Target, an aliphatic sulfonate ABC transporter substrate-binding protein from Nostoc sp.: MKAEWAGPFDRCATLLQAISANQADIGGCGDIPGLSAIAAGQELCIGAVQRPRPESLSSAIVVRGDSPIRKPADLVGKKVAVNQAGAGEYLLLKVLEKENISKDKVQRVFLAPSDAAPALYQGTVDAWAVWEPYISVAELEHGARRITTTHPAPTYSVMLVRNEAAAKSPEAVKAAFKGLGEEYDWLNVNTAKSAEFLVKDIKISPAVAKRVTENQGPQLLTTPNADDVTKIQKTADWMLEQKILPKRVDVAATICPTAK

Starting binder, a nanobody (VHH): QVQLQESGGGLVQPGGSLRLSCAASGYTIGNVNSNWVRQAPGEGREWVSGITGRSGTTYYADSVKGRFTIARDNVKNTLYLLMDSLKSDDTAVYYCARLGPIGYFGIIKTYWGQGTQVTVSS

In silico complex, binder last:
């Protein structure tokens, strides 16, 4: 079996390219790749957020089922696949930080998920820091297993809006996020339908989609408040300190006028 | 598979009325956000009105508020724009548009119709 699609999370750069090409005015991605795009000079603002859930199982470090690696400390001297400057790299570095392990003791191998999956299965990397649906595909279809449970410092998802669209069409942006918020609220209590949309939207098996929905839990779309801005700023400042971002992002300045 | 077909445009005098229709196929119109967008000659696209799928909450650009009404008929799977008190500034090609499918992981595509011309002659 061949997994040729890249999934929505590793395609945040592709989504942002569609926004830049005027193919879309609004798109969602994790705050880490969103902050990276803004630091690179893209004209985007944050119009809404999804707050992290500490109990979410949507992110993990996974290994092959036959691996001797059982816990994060076993990663010392190992190769770990991560998406550079993305959610996987952030997960790995925060796991190592929590365990008081220097990042220099682990070899980060920078791969997109579509390349990281076969690298894990073929043994060219020892572990993979990744998110759903890749975790559930790896577990259910390839016998992989988690060595982490919840994320030690979970992150936001952000809804990005082109600055021009937010300025010229503020009521359109408000209408869009009102409607999307209503759809998430409905899906949160209609989980079987949510799994059906995953099967159709990202073309995963029903068994994988069911587990993804269970591991992710409810998703709430909301307008960012001052506490949200502070927490996202903390992530951005940490990324700058780690040299993942090329320059500081002032998160408060990136909030769309429609969300203030 | 998703298809949007606008109709009902035409020539009208100032102060007149028109009803635009958008027949939707390939999805259920009551489940997603629907919008009207217009483009006057030589100008960029301007959002006109929207209706949310679940609650049916309506939104209007300030330029049309009080004069235009967005509505839908879920049986016919059709979106409407009722335009009253038309002005020469309303002259444009009108498009219906929807936000993309309910994406659990955040890809939001916009689908467009071919447009229908509205001309308000002075």
């Amino acid at each position: 079996m061949k997994a040729e699609w890249a999934g929505p999370f590793d395609r945040c750069a592709t989504l942002l390219q569609a926004i830049s090409a005027n193919q879309a005015d609004i798109g969602g991605c994790g705050d880490i790749p969103g902050l990276s795009a803004i630091a690179a000079g893209q004209e985007l603002c944050i119009g809404a957020v999804q707050r992290p859930r500490p109990e979410s199982l949507s992110s993990a470090i996974v290994v092959r089922g036959d691996s001797p690696i059982r816990k994060p400390a076993d990663l010392v001297g190992k190769k770990v696949a991560v998406n550079q400057a993305g959610a996987g790299e952030y997960l790995l570095l925060k796991v190592l930080e929590k365990e008081n392990i220097s990042k220099d003791k682990v070899q980060r191998v920078f791969l997109a998920p579509s390349d990281a999956a076969p690298a894990l299965y073929q043994g060219t990397v020892d572990a993979w820091a990744v998110w759903e649906p890749y975790i559930s595909v790896a577990e259910l279809e390839h016998g992989a297993r988690r060595i982490t449970t919840t994320h030690p410092a979970p992150t936001y998802s952000v809804m990005l809006v082109r600055n021009e669209a937010a300025a010229k069409s503020p009521e359109a942006v408000k209408a869009a996020f009102k409607g999307l918020g209503e759809e998430y609220d409905w899906l949160n209590v209609n989980t079987a339908k949510s799994a059906e949309f995953l099967v159709k939207d990202i073309k995963i098996s029903p068994a994988v989609a069911k587990r993804v929905t269970e591991n992710q839990g409810p998703q709430l779309l909301t307008t960012p408040n001052a506490d949200d801005v502070t927490k996202i700023q903390k992530t951005a400042d940490w990324m700058l300190e780690q040299k993942i971002l090329p320059k500081r992002v002032d998160v408060a300045a990136t909030i769309c006028p429609t969300a203030k | 598979q998703v298809q949007l077909q606008e109709s009902g445009g035409g020539l009208v005098q100032p102060g007149g009325s028109l009803r635009l229709s958008c027949a939707a196929s390939g999805y259920t119109i009551g489940n997603v956000n629907s919008n009207w967008v217009r483009q006057a000659p030589g100008e960029g696209r301007e959002w006109v009105s929207g209706i949310t799928g679940r609650s049916g909450t309506t939104y209007y650009a300030d330029s049309v508020k009080g004069r235009f009404t967005i509505a839908r008929d879920n049986v016919k799977n059709t979106l409407y724009l009722l335009m009253d008190s038309l002005k020469s500034d309303d002259t444009a090609v009108y498009y219906c548009a929807r936000l993309g499918p309910i994406g659990y992981f955040g890809i939001i595509k916009t689908y467009w119709g071919q447009g229908t011309q509205v001309t308000v002659s002075s």

The site combined a helical face of the target, from Glu171 to Trp186, with a nearby strand bearing Ile26 and Gly28. The binder's CDR1, CDR2 and framework Trp47 lay against the helix, while CDR3 reached the strand and the nonpolar target residues Leu198 and Ile202. Residues were numbered sequentially along each chain, not by an antibody scheme. All structures and binding effects described here were computed predictions, and none was measured experimentally.

The N33V mutation in CDR1 made the modelled interaction stronger than that of the starting binder. Asn33 had hydrogen-bonded to the backbone of target Ala176 and rested on Gly179. Valine kept only the Gly179 contact, and binder Ile108 lost touch with target Leu180. A small nonpolar side chain may have suited this alanine- and glycine-rich surface, although the contacts alone did not explain the gain. This mutant became the parent sequence, the basis for further mutations.

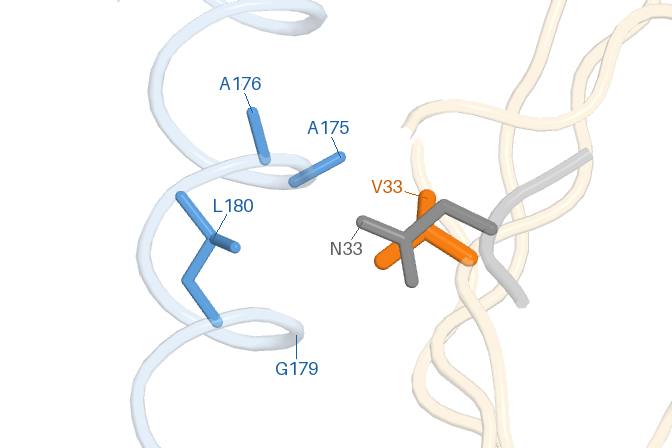
N33V beside target Ala176 and Gly179, with the old side chain in gray, the new one in orange and target residues in blue. Throughout, dashed lines are the polar contacts of just the one model drawn; only those that persist from model to model count as bonds in the text.

With K109Y in CDR3, predicted affinity was higher, and the mutation was retained. Lys109 had only grazed target Asp201, and the tyrosine was similarly peripheral, near target Ala18 and Gln23. The binder shifted, however, bringing its Tyr104, Ile107 and Ile108 against target Ile202, Leu15 and Leu180, respectively. The benefit probably came from this wider hydrophobic packing.

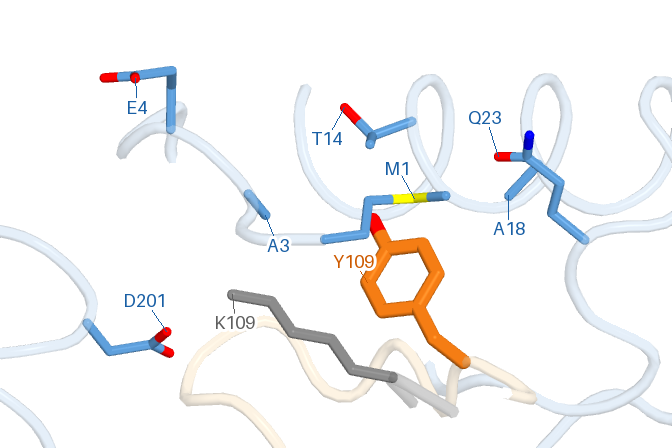
K109Y with target Ala18, Gln23 and Asp201.

The F105L mutant scored about level with the parent sequence, which was kept. Phe105 had lain against target Trp5, Arg11 and Ile202, with a hydrogen bond from its backbone to Arg11. Leucine preserved only the Arg11 packing, and binder Ile108 parted from target Ile26. Why these losses cost so little was unclear.

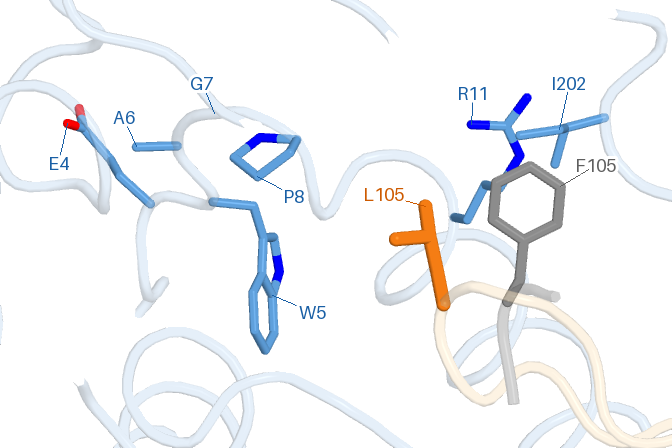
F105L among target Trp5, Arg11 and Ile202.

Introducing G103F weakened the modelled interaction, so Gly103 stayed. The glycine had made marginal contact with target Asp201, whereas phenylalanine met the ring of target Phe197. Binder Thr57 gained contact with target Lys178, but binder Phe105 no longer packed against target Arg11. The aromatic contact may not have repaid the loss of glycine's flexibility within CDR3.

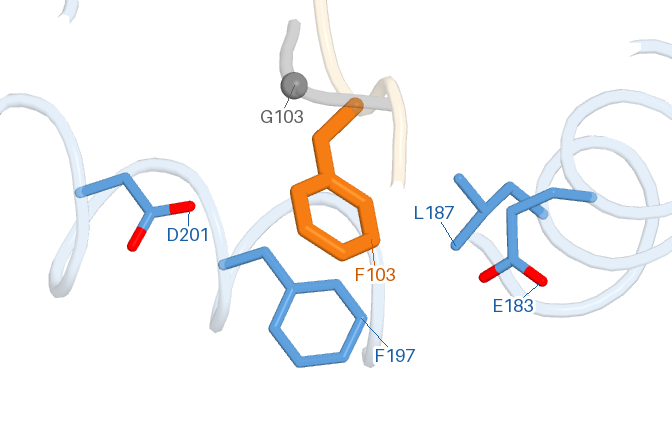
G103F near target Phe197 and Asp201, with the old binder laid onto the new pose.

For Y59G in CDR2, predicted affinity was far lower, and the mutation was dropped. Tyr59 had covered target Lys174 and Ala175, and without it the binder could not be placed reliably. Its ring likely helped seat the binder on the helix by covering the alanine methyl and the aliphatic part of the lysine, which glycine could not do.

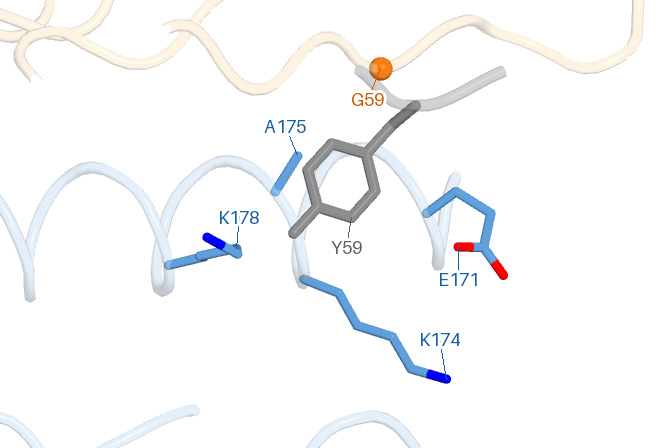
Y59G opposite target Lys174, Ala175 and Lys178.

The G106L mutant scored below the parent sequence and was set aside. Leucine preserved the glycine's main-chain hydrogen bond with target Gly28 and added packing against Gly28 and Cys29. The binder moved, however: despite new contacts elsewhere, its Ile102 left target Leu180 and Tyr184, and its Tyr59 left target Lys174. Accommodating a bulky nonpolar group beside the strand apparently disturbed more useful packing.

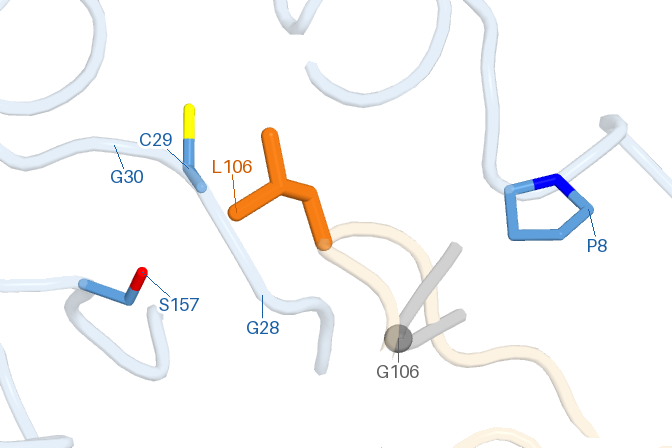
G106L next to target Gly28 and Cys29.

Y104F left predicted affinity essentially unchanged and was not adopted. Removing the hydroxyl eliminated a hydrogen bond to the backbone of target Glu132. The residue kept its backbone bond to target Asp201 and its contacts with Leu198 and Ile202, while adding Glu132, Pro133, Val212 and Gln216. Broader packing plausibly offset the missing bond.

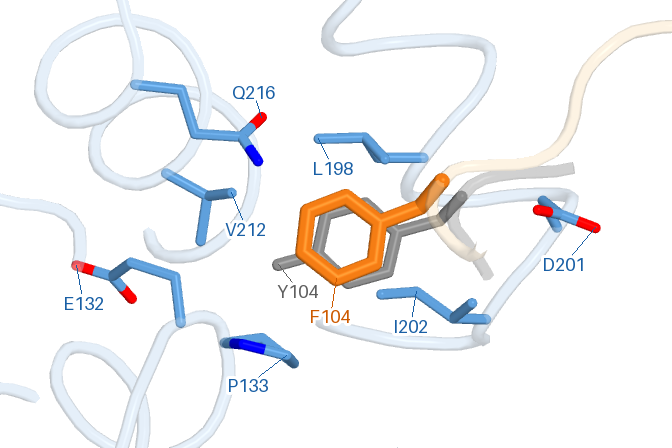
Y104F surrounded by target Glu132, Pro133, Leu198 and Ile202.

Together, G53W/G106N/I108L strengthened the modelled interaction and formed the new parent sequence. Trp53 found no stable partner, where glycine had skimmed target Glu182. Asn106 kept the main-chain bond with target Gly28, added hydrogen bonds to Gln50 and Tyr184, and touched Met159. Leu108 packed against target Ile26 and Leu180 as isoleucine had, but also paired its backbone with that of Ile26. Binder Val32 settled onto target Gly179 and Leu180. Either the new polar contacts or the extended strand pairing could have helped, but no mutation was tested alone.

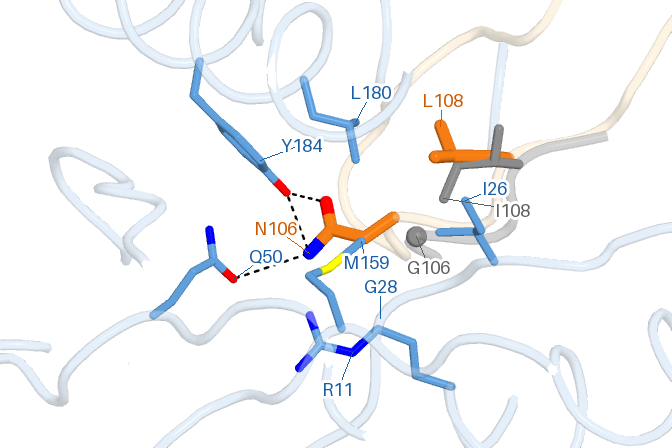
I108L and G106N with target Ile26, Gly28, Gln50, Leu180 and Tyr184.

The V33N/G103Y/L108V mutant scored far below the parent sequence and was discarded. No dependable binding geometry emerged. Previously, Val33 had contacted target Ala175 and Ala176, Gly103 had grazed target Asp201, and Leu108 had bridged target Ile26 and Leu180. Asparagine at 33 and an aromatic ring at 103 had each been less favorable before, and the shorter Val108 may have compounded their effects.

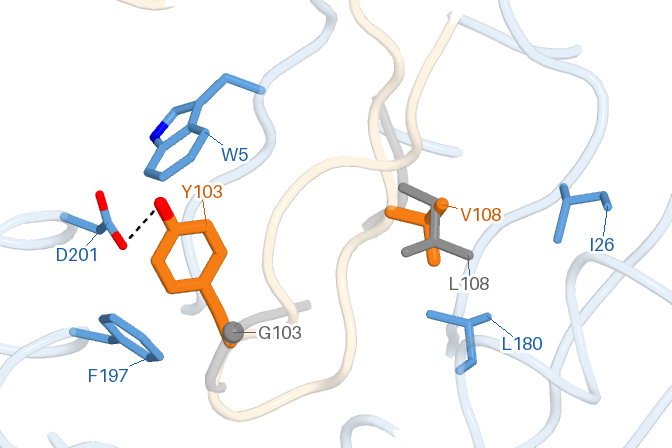
L108V and G103Y with target Ile26, Leu180, Phe197 and Asp201.

After S55K/I102W/Y104H, the modelled interaction was much weaker, and the parent sequence stood. Ser55 had hydrogen-bonded to target Glu182 through both backbone and side chain. Ile102 had fitted against target Leu180, Glu183 and Tyr184, and Tyr104 against target Glu132, Pro133, Leu198 and Val212. The mutant's placement was too uncertain to assign contacts, leaving a lost serine bond, crowding by tryptophan and poorer packing by histidine as possible causes.

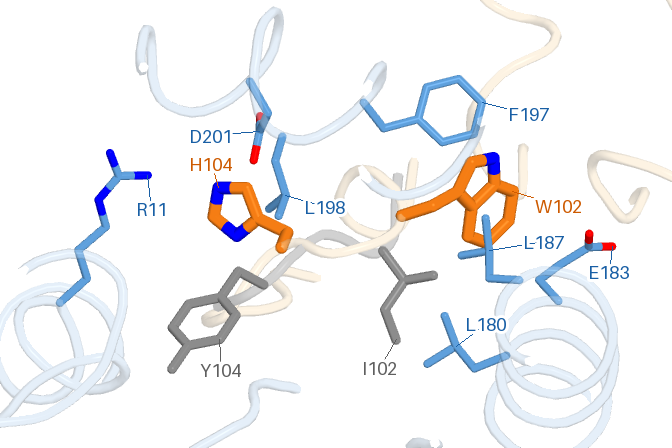
Y104H and I102W near target Leu180, Glu183 and Leu198.

R54F/Y59F/I102L gave a much lower predicted affinity and was not carried forward. Phe54 still touched target Trp186 but lacked arginine's salt bridge to Glu183 and its contact with Glu182. Phe59 held target Ala175 and Lys178 but lost Lys174, while Leu102 held target Glu183 but lost Leu180 and Tyr184. As the binder moved, its Tyr104 also lost the bond to target Glu132. Removing a positive charge beside two glutamates was a plausible, though not isolated, cause.

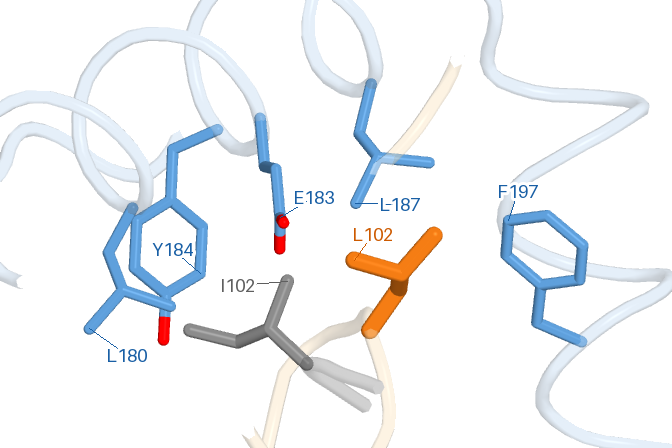
I102L facing target Leu180, Glu183 and Tyr184.

The combination V33N/G100S/N106G/L108V scored far below the parent sequence and was rejected. Asn33 touched target Gly179 in place of Ala175 and Ala176, and Ser100, like the glycine, had no steady partner. Gly106 kept only the main-chain bond with target Gly28. Val108 remained paired with the backbone of target Ile26 but no longer packed against it. Binder Trp53 gained helix contacts, yet Val32 lost its own and Arg54 lost its salt bridge. The recurrence of V33N/L108V in a large decline suggested, without proving, that nonpolar packing at these positions mattered.

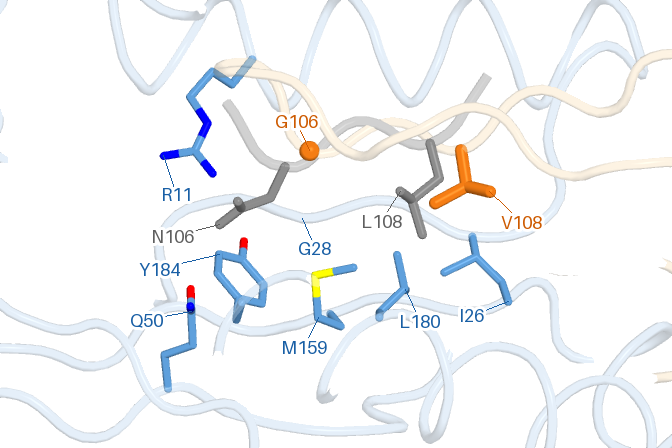
N106G and L108V with target Ile26, Gly28, Gln50 and Leu180.

Predicted affinity was higher for N31I/L99I/P101V/N106G, which became the parent sequence. Ile31, like the asparagine, only brushed target Glu183, and Ile99 gave up leucine's contact with target Ala176. Val101 reached target Leu180, whereas proline had had no stable contact. Gly106 again kept just its main-chain bond, so the asparagine's polar contacts were dispensable in this setting. The binder repositioned, withdrawing its Ile102 from the helix and laying its Ile29 on target Trp186 and Phe197. Replacing the rigid proline may have allowed this rearrangement, although individual contributions were unresolved.

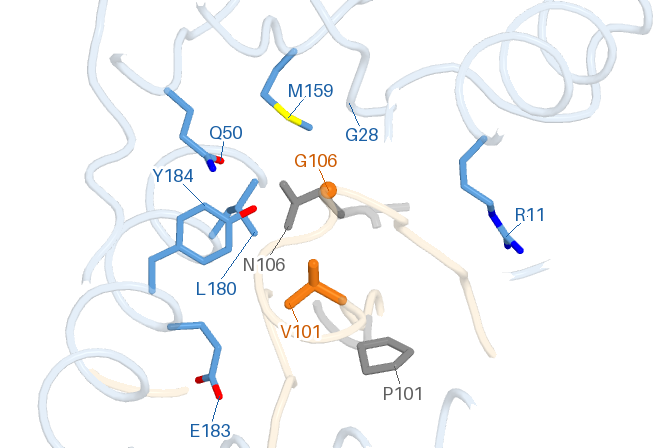
N106G and P101V with target Gly28, Gln50, Leu180 and Tyr184.

I29W in CDR1 produced a stronger modelled interaction and was kept. Ile29 had contacted target Trp186, Lys193 and Phe197. Tryptophan stayed on Phe197, reached target Lys200 and hydrogen-bonded to Asp201, consistent with an indole supplying both a broad nonpolar face and an NH donor. In the accompanying shift, binder Tyr104 gained target Phe9 and Pro133 and recovered its bond to Glu132, while binder Gly30 lost a backbone bond to target Glu183.

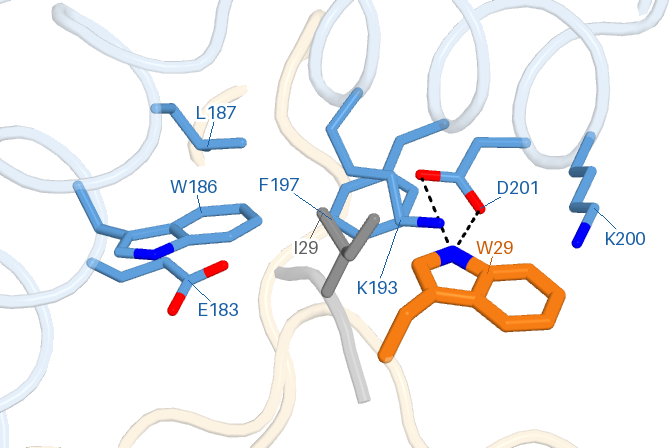
I29W beside target Phe197, Lys200 and Asp201.

This mutant, I29W/N31I/N33V/G53W/L99I/P101V/I108L/K109Y relative to the starting binder, was the best overall. Its predicted affinity was far higher than at the start, and its interface was modelled with confidence.

Final binder: QVQLQESGGGLVQPGGSLRLSCAASGYTWGIVVSNWVRQAPGEGREWVSGITWRSGTTYYADSVKGRFTIARDNVKNTLYLLMDSLKSDDTAVYYCARIGVIGYFGILYTYWGQGTQVTVSS

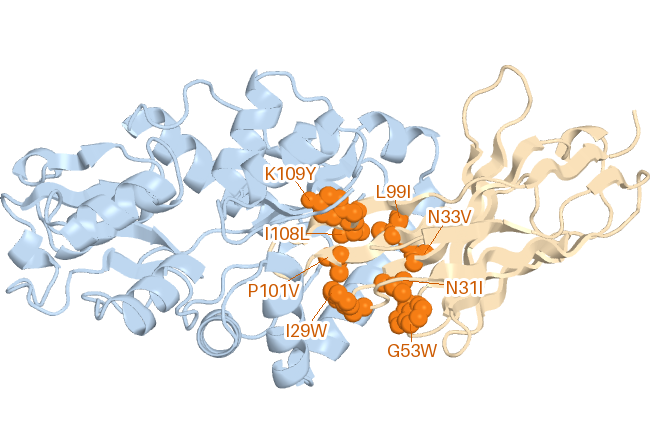
The whole final complex, with the target in pale blue, the binder in pale orange and side chains that differ from the start as orange spheres.

Overall, the predictions favored a binder that covered the target helix while pairing CDR3 with the neighboring strand. On the helix, this meant compact nonpolar binder residues at 32, 33 and 101, aromatic Trp47 and Tyr59, and polar or cationic Thr52, Arg54 and Ser55 facing target Glu182 and Glu183. Along the strand, binder positions 106 and 108 supplied backbone hydrogen bonds, with glycine or asparagine accepted at 106 and leucine at 108 bridging target Ile26 and Leu180. Tryptophan was preferred to isoleucine at binder position 29, while 104 accepted tyrosine or phenylalanine and 105 phenylalanine or leucine. The predictions disfavored stripping the side chain from 59, an aromatic ring at 103 and leucine at 106. They also disfavored combinations that joined Asn33 with Val108, or that replaced Arg54 or Ser55 along with Ile102.